# Reading an Antibody Interface on a Carrier Domain

The target is a carrier domain-containing protein from Amycolatopsis; carrier domains ferry intermediates between enzymes. The binder is an antibody Fv, a VH paired with a VL, with residues numbered sequentially along each chain. Every structure here, and every outcome in the steps below, is computed by a structure prediction model, not measured in a laboratory.

Target sequence: MSIDEFLEIVARECGLYLTQDDLRTDFDQLPRWDSFHLLKLLSAFEAATGRPLSATRFLESRSLADLHAQVGTTE

Starting design, VH and VL: VH: EVQLVESGGGLVQPGGSLRLSCAASGYTFSSYLINWVRQAPGKGLEWVGDIILKSGFTNYNQNFKDRFTISRDKSKNTAYLQMNSLRAEDTAVYYCARMNRFGRFGGENNYWGQGTLVTVSS VL: DIQMTQSPSSLSASVGDRVTITCRASESVSGKLNNYLNWFQQKPGKAPKLLIYSASKLQSGVPSRFSGSGSGTDFTLTISSLQPEDFATYYCHQFLYPPLAFGQGTKVEIK

The predicted pose of the binder on its target:
Amino acid sequence: MSIDEFLEIVARECGLYLTQDDLRTDFDQLPRWDSFHLLKLLSAFEAATGRPLSATRFLESRSLADLHAQVGTTE
Amino acid sequence: EVQLVESGGGLVQPGGSLRLSCAASGYTFSSYLINWVRQAPGKGLEWVGDIILKSGFTNYNQNFKDRFTISRDKSKNTAYLQMNSLRAEDTAVYYCARMNRFGRFGGENNYWGQGTLVTVSS
Amino acid sequence: DIQMTQSPSSLSASVGDRVTITCRASESVSGKLNNYLNWFQQKPGKAPKLLIYSASKLQSGVPSRFSGSGSGTDFTLTISSLQPEDFATYYCHQFLYPPLAFGQGTKVEIK
Repeated sequence: MSIDEFLEIVARECGLYLTQDDLRTDFDQLPRWDSFHLLKLLSAFEAATGRPLSATRFLESRSLADLHAQVGTTE
Repeated sequence: EVQLVESGGGLVQPGGSLRLSCAASGYTFSSYLINWVRQAPGKGLEWVGDIILKSGFTNYNQNFKDRFTISRDKSKNTAYLQMNSLRAEDTAVYYCARMNRFGRFGGENNYWGQGTLVTVSS
Repeated sequence: DIQMTQSPSSLSASVGDRVTITCRASESVSGKLNNYLNWFQQKPGKAPKLLIYSASKLQSGVPSRFSGSGSGTDFTLTISSLQPEDFATYYCHQFLYPPLAFGQGTKVEIK
């Protein structure tokens, strides 16, 4: 999943228009980040990739980069 | 090169309806936000709403949510603004704009159309 | 919703003057590395033109007399030496999350 596609899903599900420069920013330093966003994103990325994702790994993630690594290998 | 062209403006009576179009050209991907922004005569810029062209997902300024609907035709690379129950205060130039792109800042991701005038008058 | 407040609403200045315009957001529009705030210039009858992105980064083709600063909630646009073509209205704009918002604008006029 490309970085553009990933951030588009974040915008749709979380209402945040973030850039790739914030991928490695810890969630607690992102503006307006809510831990509930992780649940929304897990469901959305499972739908987008067509495959199950580990809920445990998702909920343990500390940044958007950690999530992106779990959903795809393309930029 | 990227271009945005608005159309569909004109004179309409209060209570009437009008649909504006924003045709985008110069690329084949639908990963951008298309924004509708309006400016009443002598007033500032007011964000109306946006749409993700690829998914059709929309967000609205609360002031317009009941009367305005943003949509798109993905095959035509076009966004629409459907305006209903128009009032005199809706008289403005309406712009479509790409003001940001997911994953990037900067002006290569910032394009505005020339605007289309909507006049609501009896 | 994030409210954007510009000051002043208008100003009169002479060519060569230093002009400063401020913008305050009702809540932070900044992450650790980024400011989700742009500055636009608009001339009568024209669409807005991007000047500054991410609060402080100069858009390509924009003269270096324009600069931006600030983070969090408080931002400043500066024109170091006003030129005849700089008489326009300036807007700050937050784009972190909807509803997106412009400041009310600052009109810069000839003294």

The starting design sits over a target helix, the loop that follows it, and an acidic patch nearby. The VH covers the helix: Phe102 packs on target Leu7, Glu8, Ala11 and Tyr17, while Lys54 forms a salt bridge with target Glu5 and Arg101 another with target Asp4. The VL covers the loops: Tyr36 reaches target Leu18, Thr19 and Asp22, and Tyr97 meets target Leu16 and Arg32. Target Tyr17 lies between the chains and touches both.

Each step below tests substitutions on the template, the best-ranked design so far.

## 1. VL positions 36 and 95

What happens when VL tyrosine 36 to asparagine, in CDR-L1, is combined with phenylalanine 95 to tryptophan, in CDR-L3?

The pair ranks worse, so the template stays. Tyr36 packs on target Leu18 and Thr19 and hydrogen-bonds to Asp22 and the backbone of Thr19; Asn36 only grazes target Tyr17 and Pro31. Trp95 does gain packing on Thr19. The smaller side chain at 36 probably gives up more than the tryptophan returns, though the two were not separated.

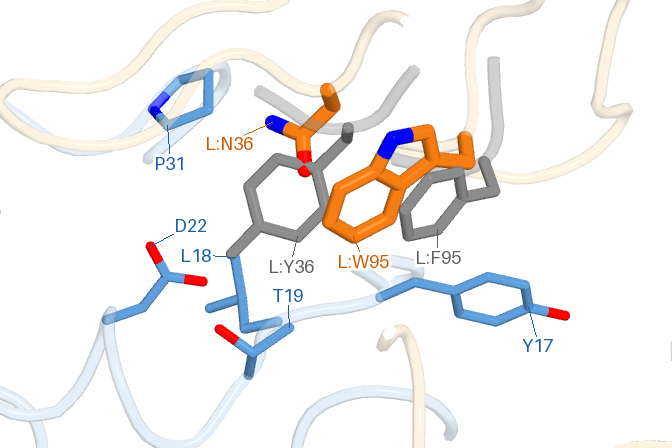
VL tyrosine 36 to asparagine and phenylalanine 95 to tryptophan near target Tyr17, Leu18, Thr19, Asp22 and Pro31, with old side chains gray, new ones orange and target residues blue. In every panel, a dashed line is a polar contact in that particular model; some don't hold up in repeat predictions, and the text doesn't count them.

## 2. VL position 98

Would a large aromatic suit CDR-L3 if VL proline 98 to phenylalanine is made?

This substitution is expected to hurt, and the template is kept. Pro98 packs on target Tyr17. Phe98 moves to target Gly15, packing there and forming a backbone-to-backbone hydrogen bond, while VH Arg104 gains contact with target Gln20. Contacts are added, yet the ranking falls; the contacts do not explain why.

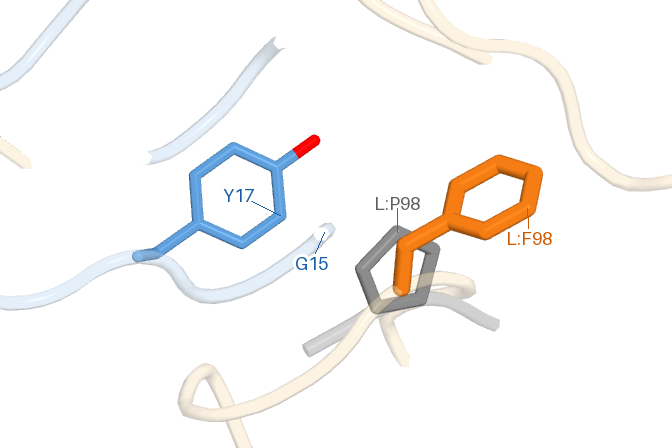
VL proline 98 to phenylalanine beside target Gly15 and Tyr17.

## 3. VH position 33

Does the shape of a greasy side chain matter in CDR-H1, as tested by VH leucine 33 to isoleucine?

Hardly: the two designs rank about the same, and the template is unchanged. Both side chains pack on target Tyr17. They are similar in size and equally nonpolar, which likely accounts for the tie.

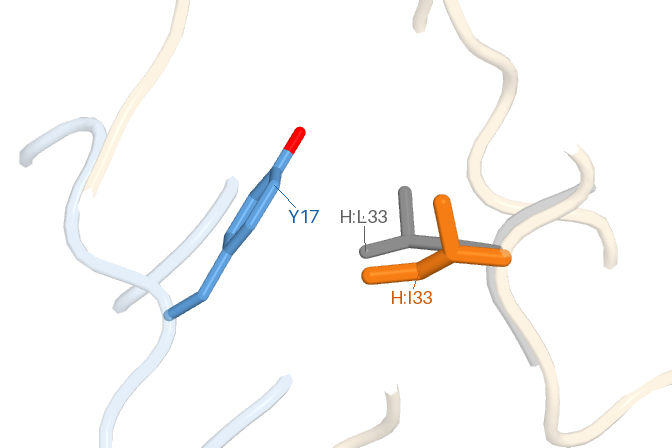
VH leucine 33 to isoleucine against target Tyr17.

## 4. VL position 96

How much does the side chain count in CDR-L3 when VL leucine 96 to glycine removes it?

A great deal, by this prediction: the variant ranks far worse and is dropped. Leu96 packs on target Pro31 and shares a backbone-to-backbone hydrogen bond with target Tyr17. With Gly96, the model no longer places the binder reliably, so no new contacts can be read. Losing the nonpolar side chain may be to blame.

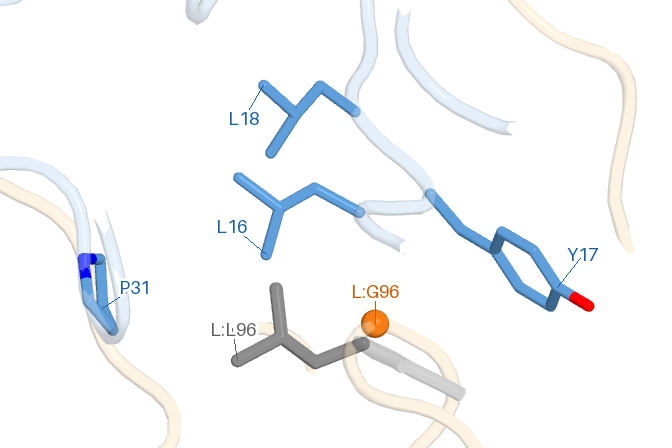
VL leucine 96 to glycine among target Leu16, Tyr17, Leu18 and Pro31.

## 5. VL position 97

Is the hydroxyl needed in CDR-L3, or can VL tyrosine 97 to phenylalanine do without it?

The substitution ranks better, and Phe97 enters the template. Tyr97 packs on target Leu16 and Arg32 and hydrogen-bonds to Arg32; Phe97 keeps only the packing on Arg32. The aromatic ring seems to be enough here, but the contact list, which shrinks, does not explain the gain.

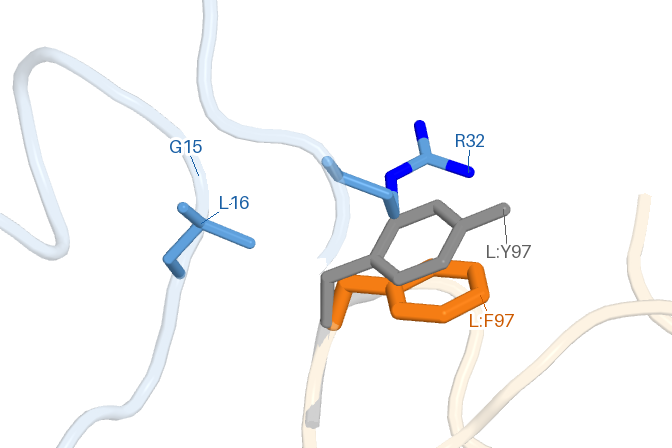
VL tyrosine 97 to phenylalanine near target Gly15, Leu16 and Arg32.

## 6. VH position 55

What does one extra methyl do in CDR-H2, with VH serine 55 to threonine?

Very little: the ranking is level, and Ser55 remains. Serine grazes target Glu8 and Arg12, and threonine grazes Glu8 alone. Neighboring VH Lys54 stops packing on Glu8. A small polar residue at the edge of the contact probably has little to gain or lose from a methyl.

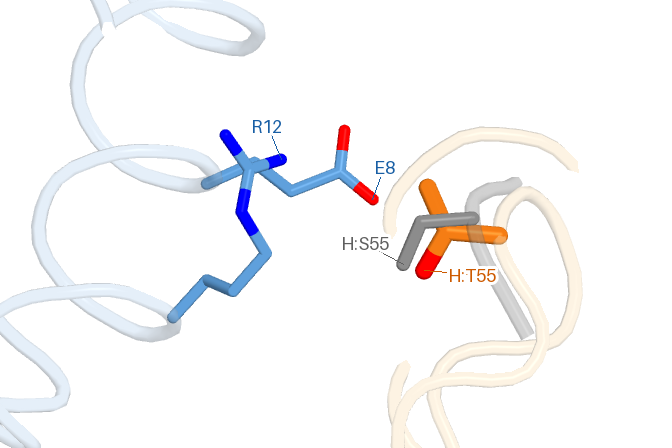
VH serine 55 to threonine near target Glu8 and Arg12.

## 7. VH position 103 with VL positions 36 and 97

Can three substitutions work together: VH glycine 103 to alanine in CDR-H3, VL tyrosine 36 to methionine in CDR-L1, and VL phenylalanine 97 to leucine in CDR-L3?

Together they rank far worse, and none is carried forward. The binder's placement becomes unreliable, so only the template's contacts are informative: Gly103 brushes several target residues, Tyr36 engages Leu18, Thr19 and Asp22, and Phe97 packs on Arg32. Two aromatic rings vanish at once, a plausible cause, but no single change can be blamed.

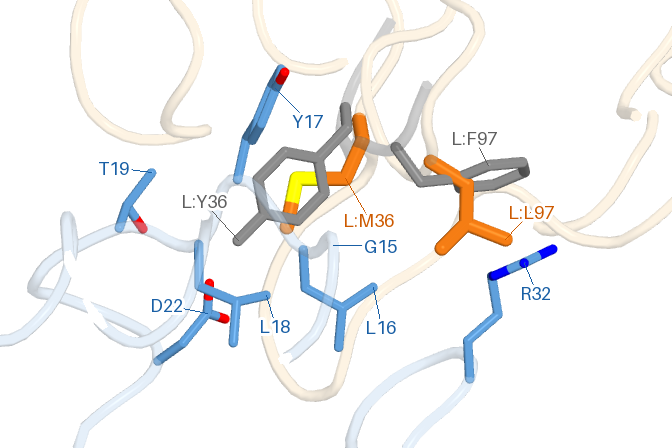
VL tyrosine 36 to methionine and phenylalanine 97 to leucine, laid onto the earlier design's pose, near target Leu16, Leu18, Thr19, Asp22 and Arg32.

## 8. VL position 27

Can a shorter acid serve in CDR-L1, with VL glutamate 27 to aspartate?

It ranks about the same, so Glu27 stays. Either acid forms a salt bridge with target Arg32, and the retained negative charge likely explains the tie. Elsewhere, VL Asn34 loses a hydrogen bond to target Thr19 and VH Lys54 its packing on Glu8, with no clear penalty.

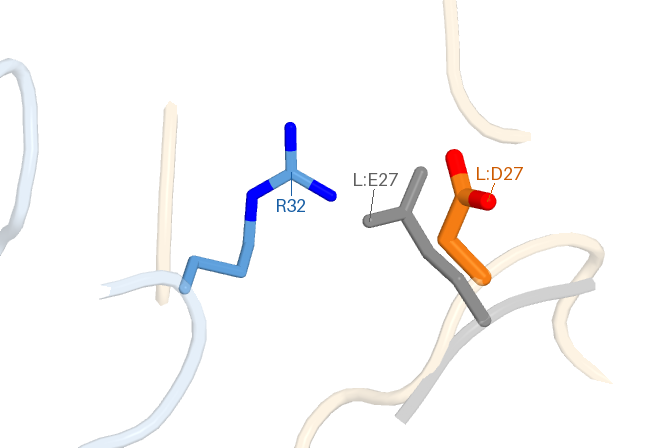
VL glutamate 27 to aspartate facing target Arg32.

## 9. VH position 101

Does it matter which positive residue sits in CDR-H3, as VH arginine 101 to lysine asks?

Not noticeably; the ranking is about even and the template holds. In the current template Arg101 merely brushes target Asp4, without the salt bridge modelled at the start, and Lys101 makes no steady contact. A side chain contributing so little is probably easy to exchange.

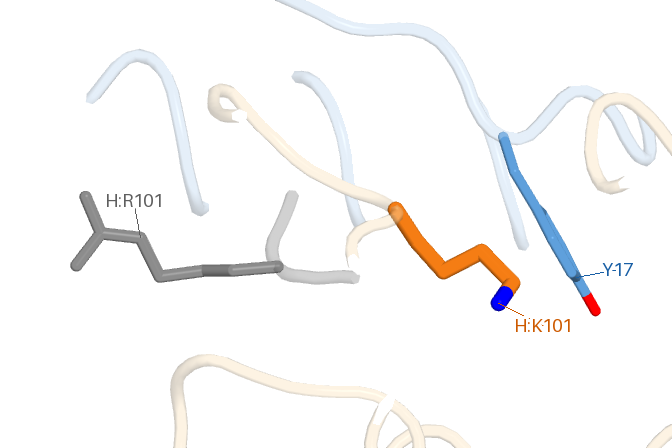
VH arginine 101 to lysine near target Tyr17, with the old binder laid onto the new pose.

## 10. VH positions 33 and 59

What if two valines go in together, VH leucine 33 to valine in CDR-H1 and asparagine 59 to valine in CDR-H2?

The pair ranks far worse and is set aside. Leu33 packs on target Tyr17, but Val33 has no steady contact; Asn59 hydrogen-bonds to Tyr17, but Val59 only grazes it. VL Tyr36 also loses its contacts with target Thr19, although Phe97 gains packing on Gly15 and Leu16. Valine's side chain cannot hydrogen-bond, which may contribute at 59, but the two effects stay tangled.

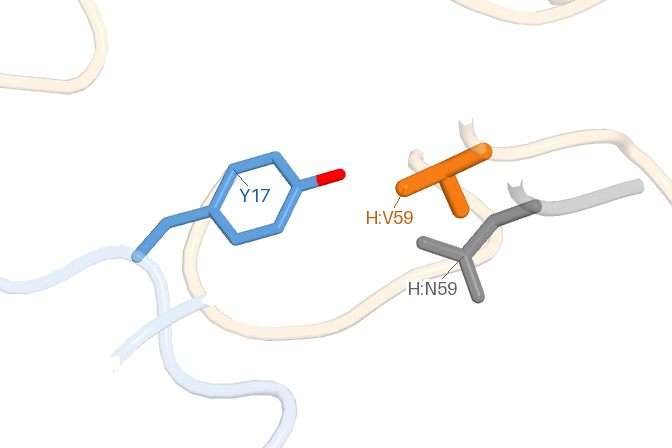
VH asparagine 59 to valine beside target Tyr17.

## 11. VH position 102 with VL positions 34 and 97

How do VH phenylalanine 102 to leucine in CDR-H3, VL asparagine 34 to glycine in CDR-L1, and VL phenylalanine 97 to tryptophan in CDR-L3 fare as a set?

The set is expected to hurt badly, and the template survives intact. No dependable placement emerges. In the template, Phe102 packs on target Leu7, Glu8 and Ala11, Asn34 hydrogen-bonds to Thr19, and Phe97 packs on Arg32. Losing the ring at 102 and the polar group at 34 could both matter; the result cannot be divided among the three.

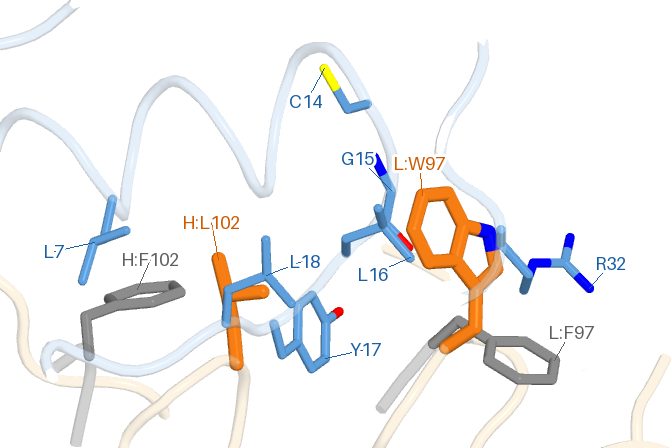
VH phenylalanine 102 to leucine and VL phenylalanine 97 to tryptophan, laid onto the earlier design's pose, near target Leu7, Leu16, Tyr17 and Arg32.

## 12. VL position 36

If the ring stays and only the hydroxyl goes, what becomes of VL tyrosine 36 to phenylalanine in CDR-L1?

It ranks worse, and Tyr36 is retained. Phe36 still packs on target Leu18, and now on Pro31, but the hydrogen bonds to Asp22 and the backbone of Thr19 are gone, as is the packing on Thr19. Since this is a single change, the hydroxyl itself appears valuable.

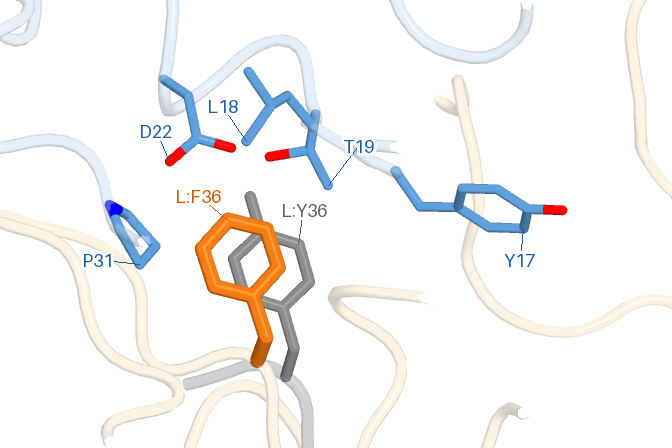
VL tyrosine 36 to phenylalanine near target Leu18, Thr19, Asp22 and Pro31.

## 13. VH position 33

Could a polar ring replace the greasy side chain in CDR-H1, through VH leucine 33 to histidine?

The outcome is a near tie, so leucine remains. His33 packs on target Tyr17 just as Leu33 does. Nearby, VH Ser55 gains a hydrogen bond to target Glu8 while Lys54 loses its packing there. Maintained contact with Tyr17 is the likeliest reason for the tie.

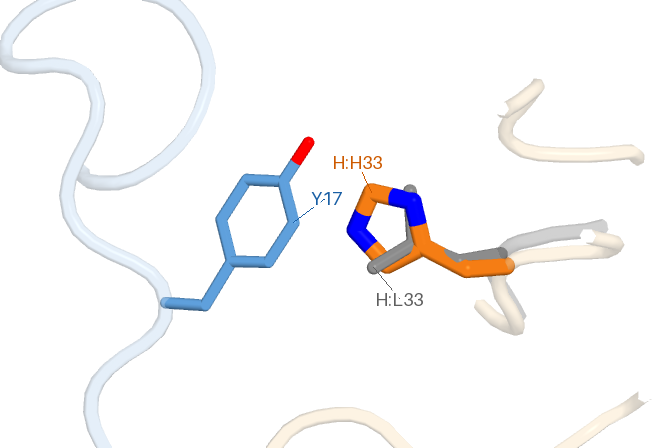
VH leucine 33 to histidine against target Tyr17.

## 14. VL positions 31 and 98

What do VL glycine 31 to leucine in CDR-L1 and proline 98 to asparagine in CDR-L3 do together?

They rank better, and both join the template. Gly31 grazes target Gln29 and Pro31, whereas Leu31 packs on Asp22, Leu30 and Pro31. Asn98 exchanges packing on Tyr17 for packing and a backbone-to-backbone hydrogen bond at Gly15. VH Lys54 loses its salt bridge with Glu5, while Ser55 gains a hydrogen bond to Glu8. Leu31's added nonpolar surface may help, but the pair was never split.

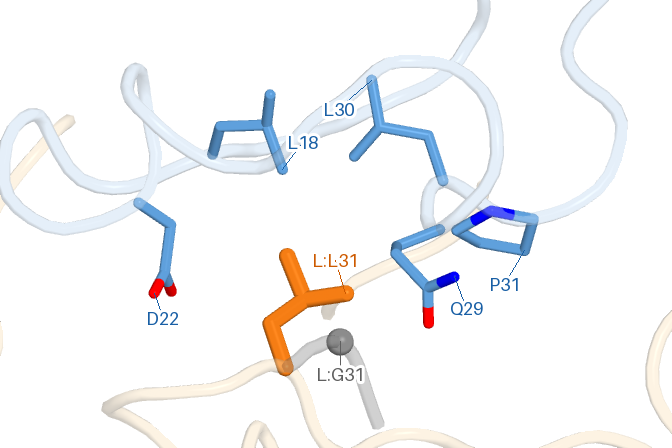
VL glycine 31 to leucine near target Asp22, Gln29, Leu30 and Pro31.

## 15. VH positions 52, 57 and 58

Can CDR-H2 be reworked with VH isoleucine 52 to serine, phenylalanine 57 to valine and threonine 58 to glutamine?

The trio ranks better, and all three are carried forward. Ser52 replaces Ile52's packing on target Glu8 with a hydrogen bond; Val57 still packs on Glu8 and Arg12 but leaves Ile9; Gln58 just grazes Arg12. VH Asn59 swaps its hydrogen bond to Tyr17 for one to the backbone of Arg12, and Phe105 loses its packing on Thr19. A polar partner for charged Glu8 is sensible chemistry, though credit belongs to the trio.

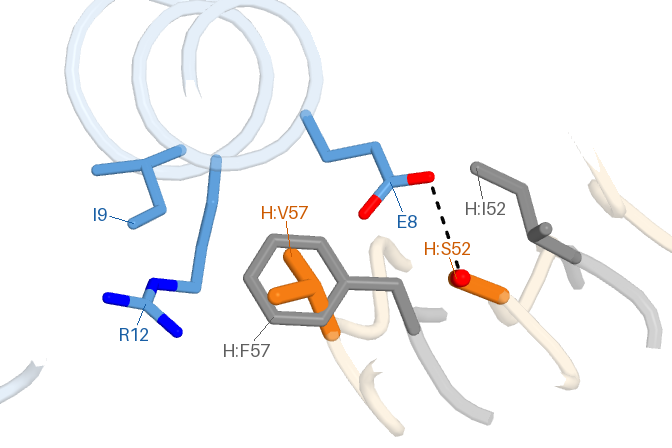
VH phenylalanine 57 to valine and isoleucine 52 to serine near target Glu8, Ile9 and Arg12.

## 16. VH position 101

Does CDR-H3 need a positive charge here, or will VH arginine 101 to glutamine do?

Glutamine ranks better and becomes part of the template. Arg101 and Gln101 both pack on target Tyr17, so the direct contact barely changes. Around it, VH Arg104 gains a salt bridge with target Asp4, and Asn59 gains packing on Ala11. Position 101 seems not to need its charge, and the new salt bridge nearby may account for the gain.

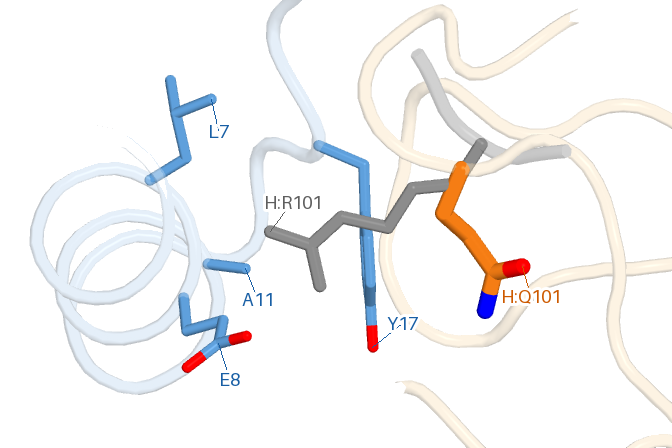
VH arginine 101 to glutamine near target Leu7, Glu8, Ala11 and Tyr17.

This last template is the overall best, and it ranks far better than the starting design.

Final design, VH and VL: VH: EVQLVESGGGLVQPGGSLRLSCAASGYTFSSYLINWVRQAPGKGLEWVGDISLKSGVQNYNQNFKDRFTISRDKSKNTAYLQMNSLRAEDTAVYYCARMNQFGRFGGENNYWGQGTLVTVSS VL: DIQMTQSPSSLSASVGDRVTITCRASESVSLKLNNYLNWFQQKPGKAPKLLIYSASKLQSGVPSRFSGSGSGTDFTLTISSLQPEDFATYYCHQFLFNPLAFGQGTKVEIK

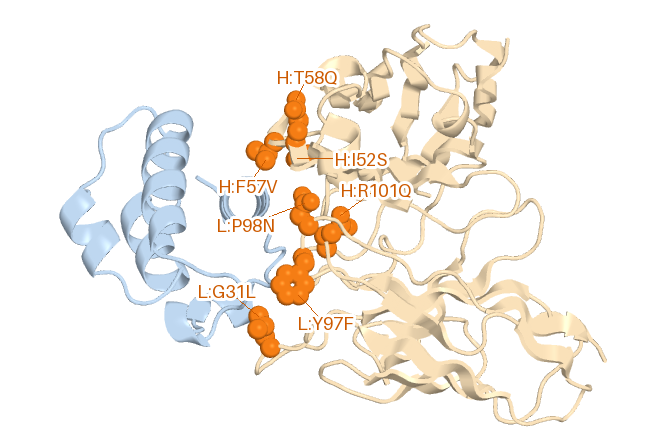
The whole final complex, with the target pale blue, the binder pale orange and the side chains that differ from the start shown as orange spheres.

## What this target wants from a binder

The predictions favor a VL that keeps tyrosine at 36, facing target Leu18, Thr19 and Asp22. Its hydroxyl matters when tested alone; the ring's share is less certain, because asparagine and methionine were tried only in combinations. They also favor leucine over glycine at VL 96, and phenylalanine over tyrosine at VL 97; leucine and tryptophan at 97 appeared only in failing combinations, so they remain unsettled. An acid at VL 27, long or short, answers target Arg32. At VL 98, phenylalanine is disfavored, while asparagine is favored alongside leucine 31.

On the VH, position 33 tolerates leucine, isoleucine or histidine packed on target Tyr17; valine is doubtful, having been tried only with the loss of Asn59. Phe102 spans target Leu7, Glu8, Ala11 and Tyr17 and looks worth keeping, though its replacement was never tested alone. Small polar residues at 52 and 55 suit target Glu8, with serine 52 supported only as part of a trio. At 101, neutral glutamine is favored, with Arg104 meeting target Asp4.

What to avoid, on these predictions, is emptying VL 96 or removing the hydroxyl at VL 36. Nor should a design be judged by its number of contacts alone: phenylalanine at VL 98 adds contacts and ranks worse, while phenylalanine at VL 97 loses some and ranks better.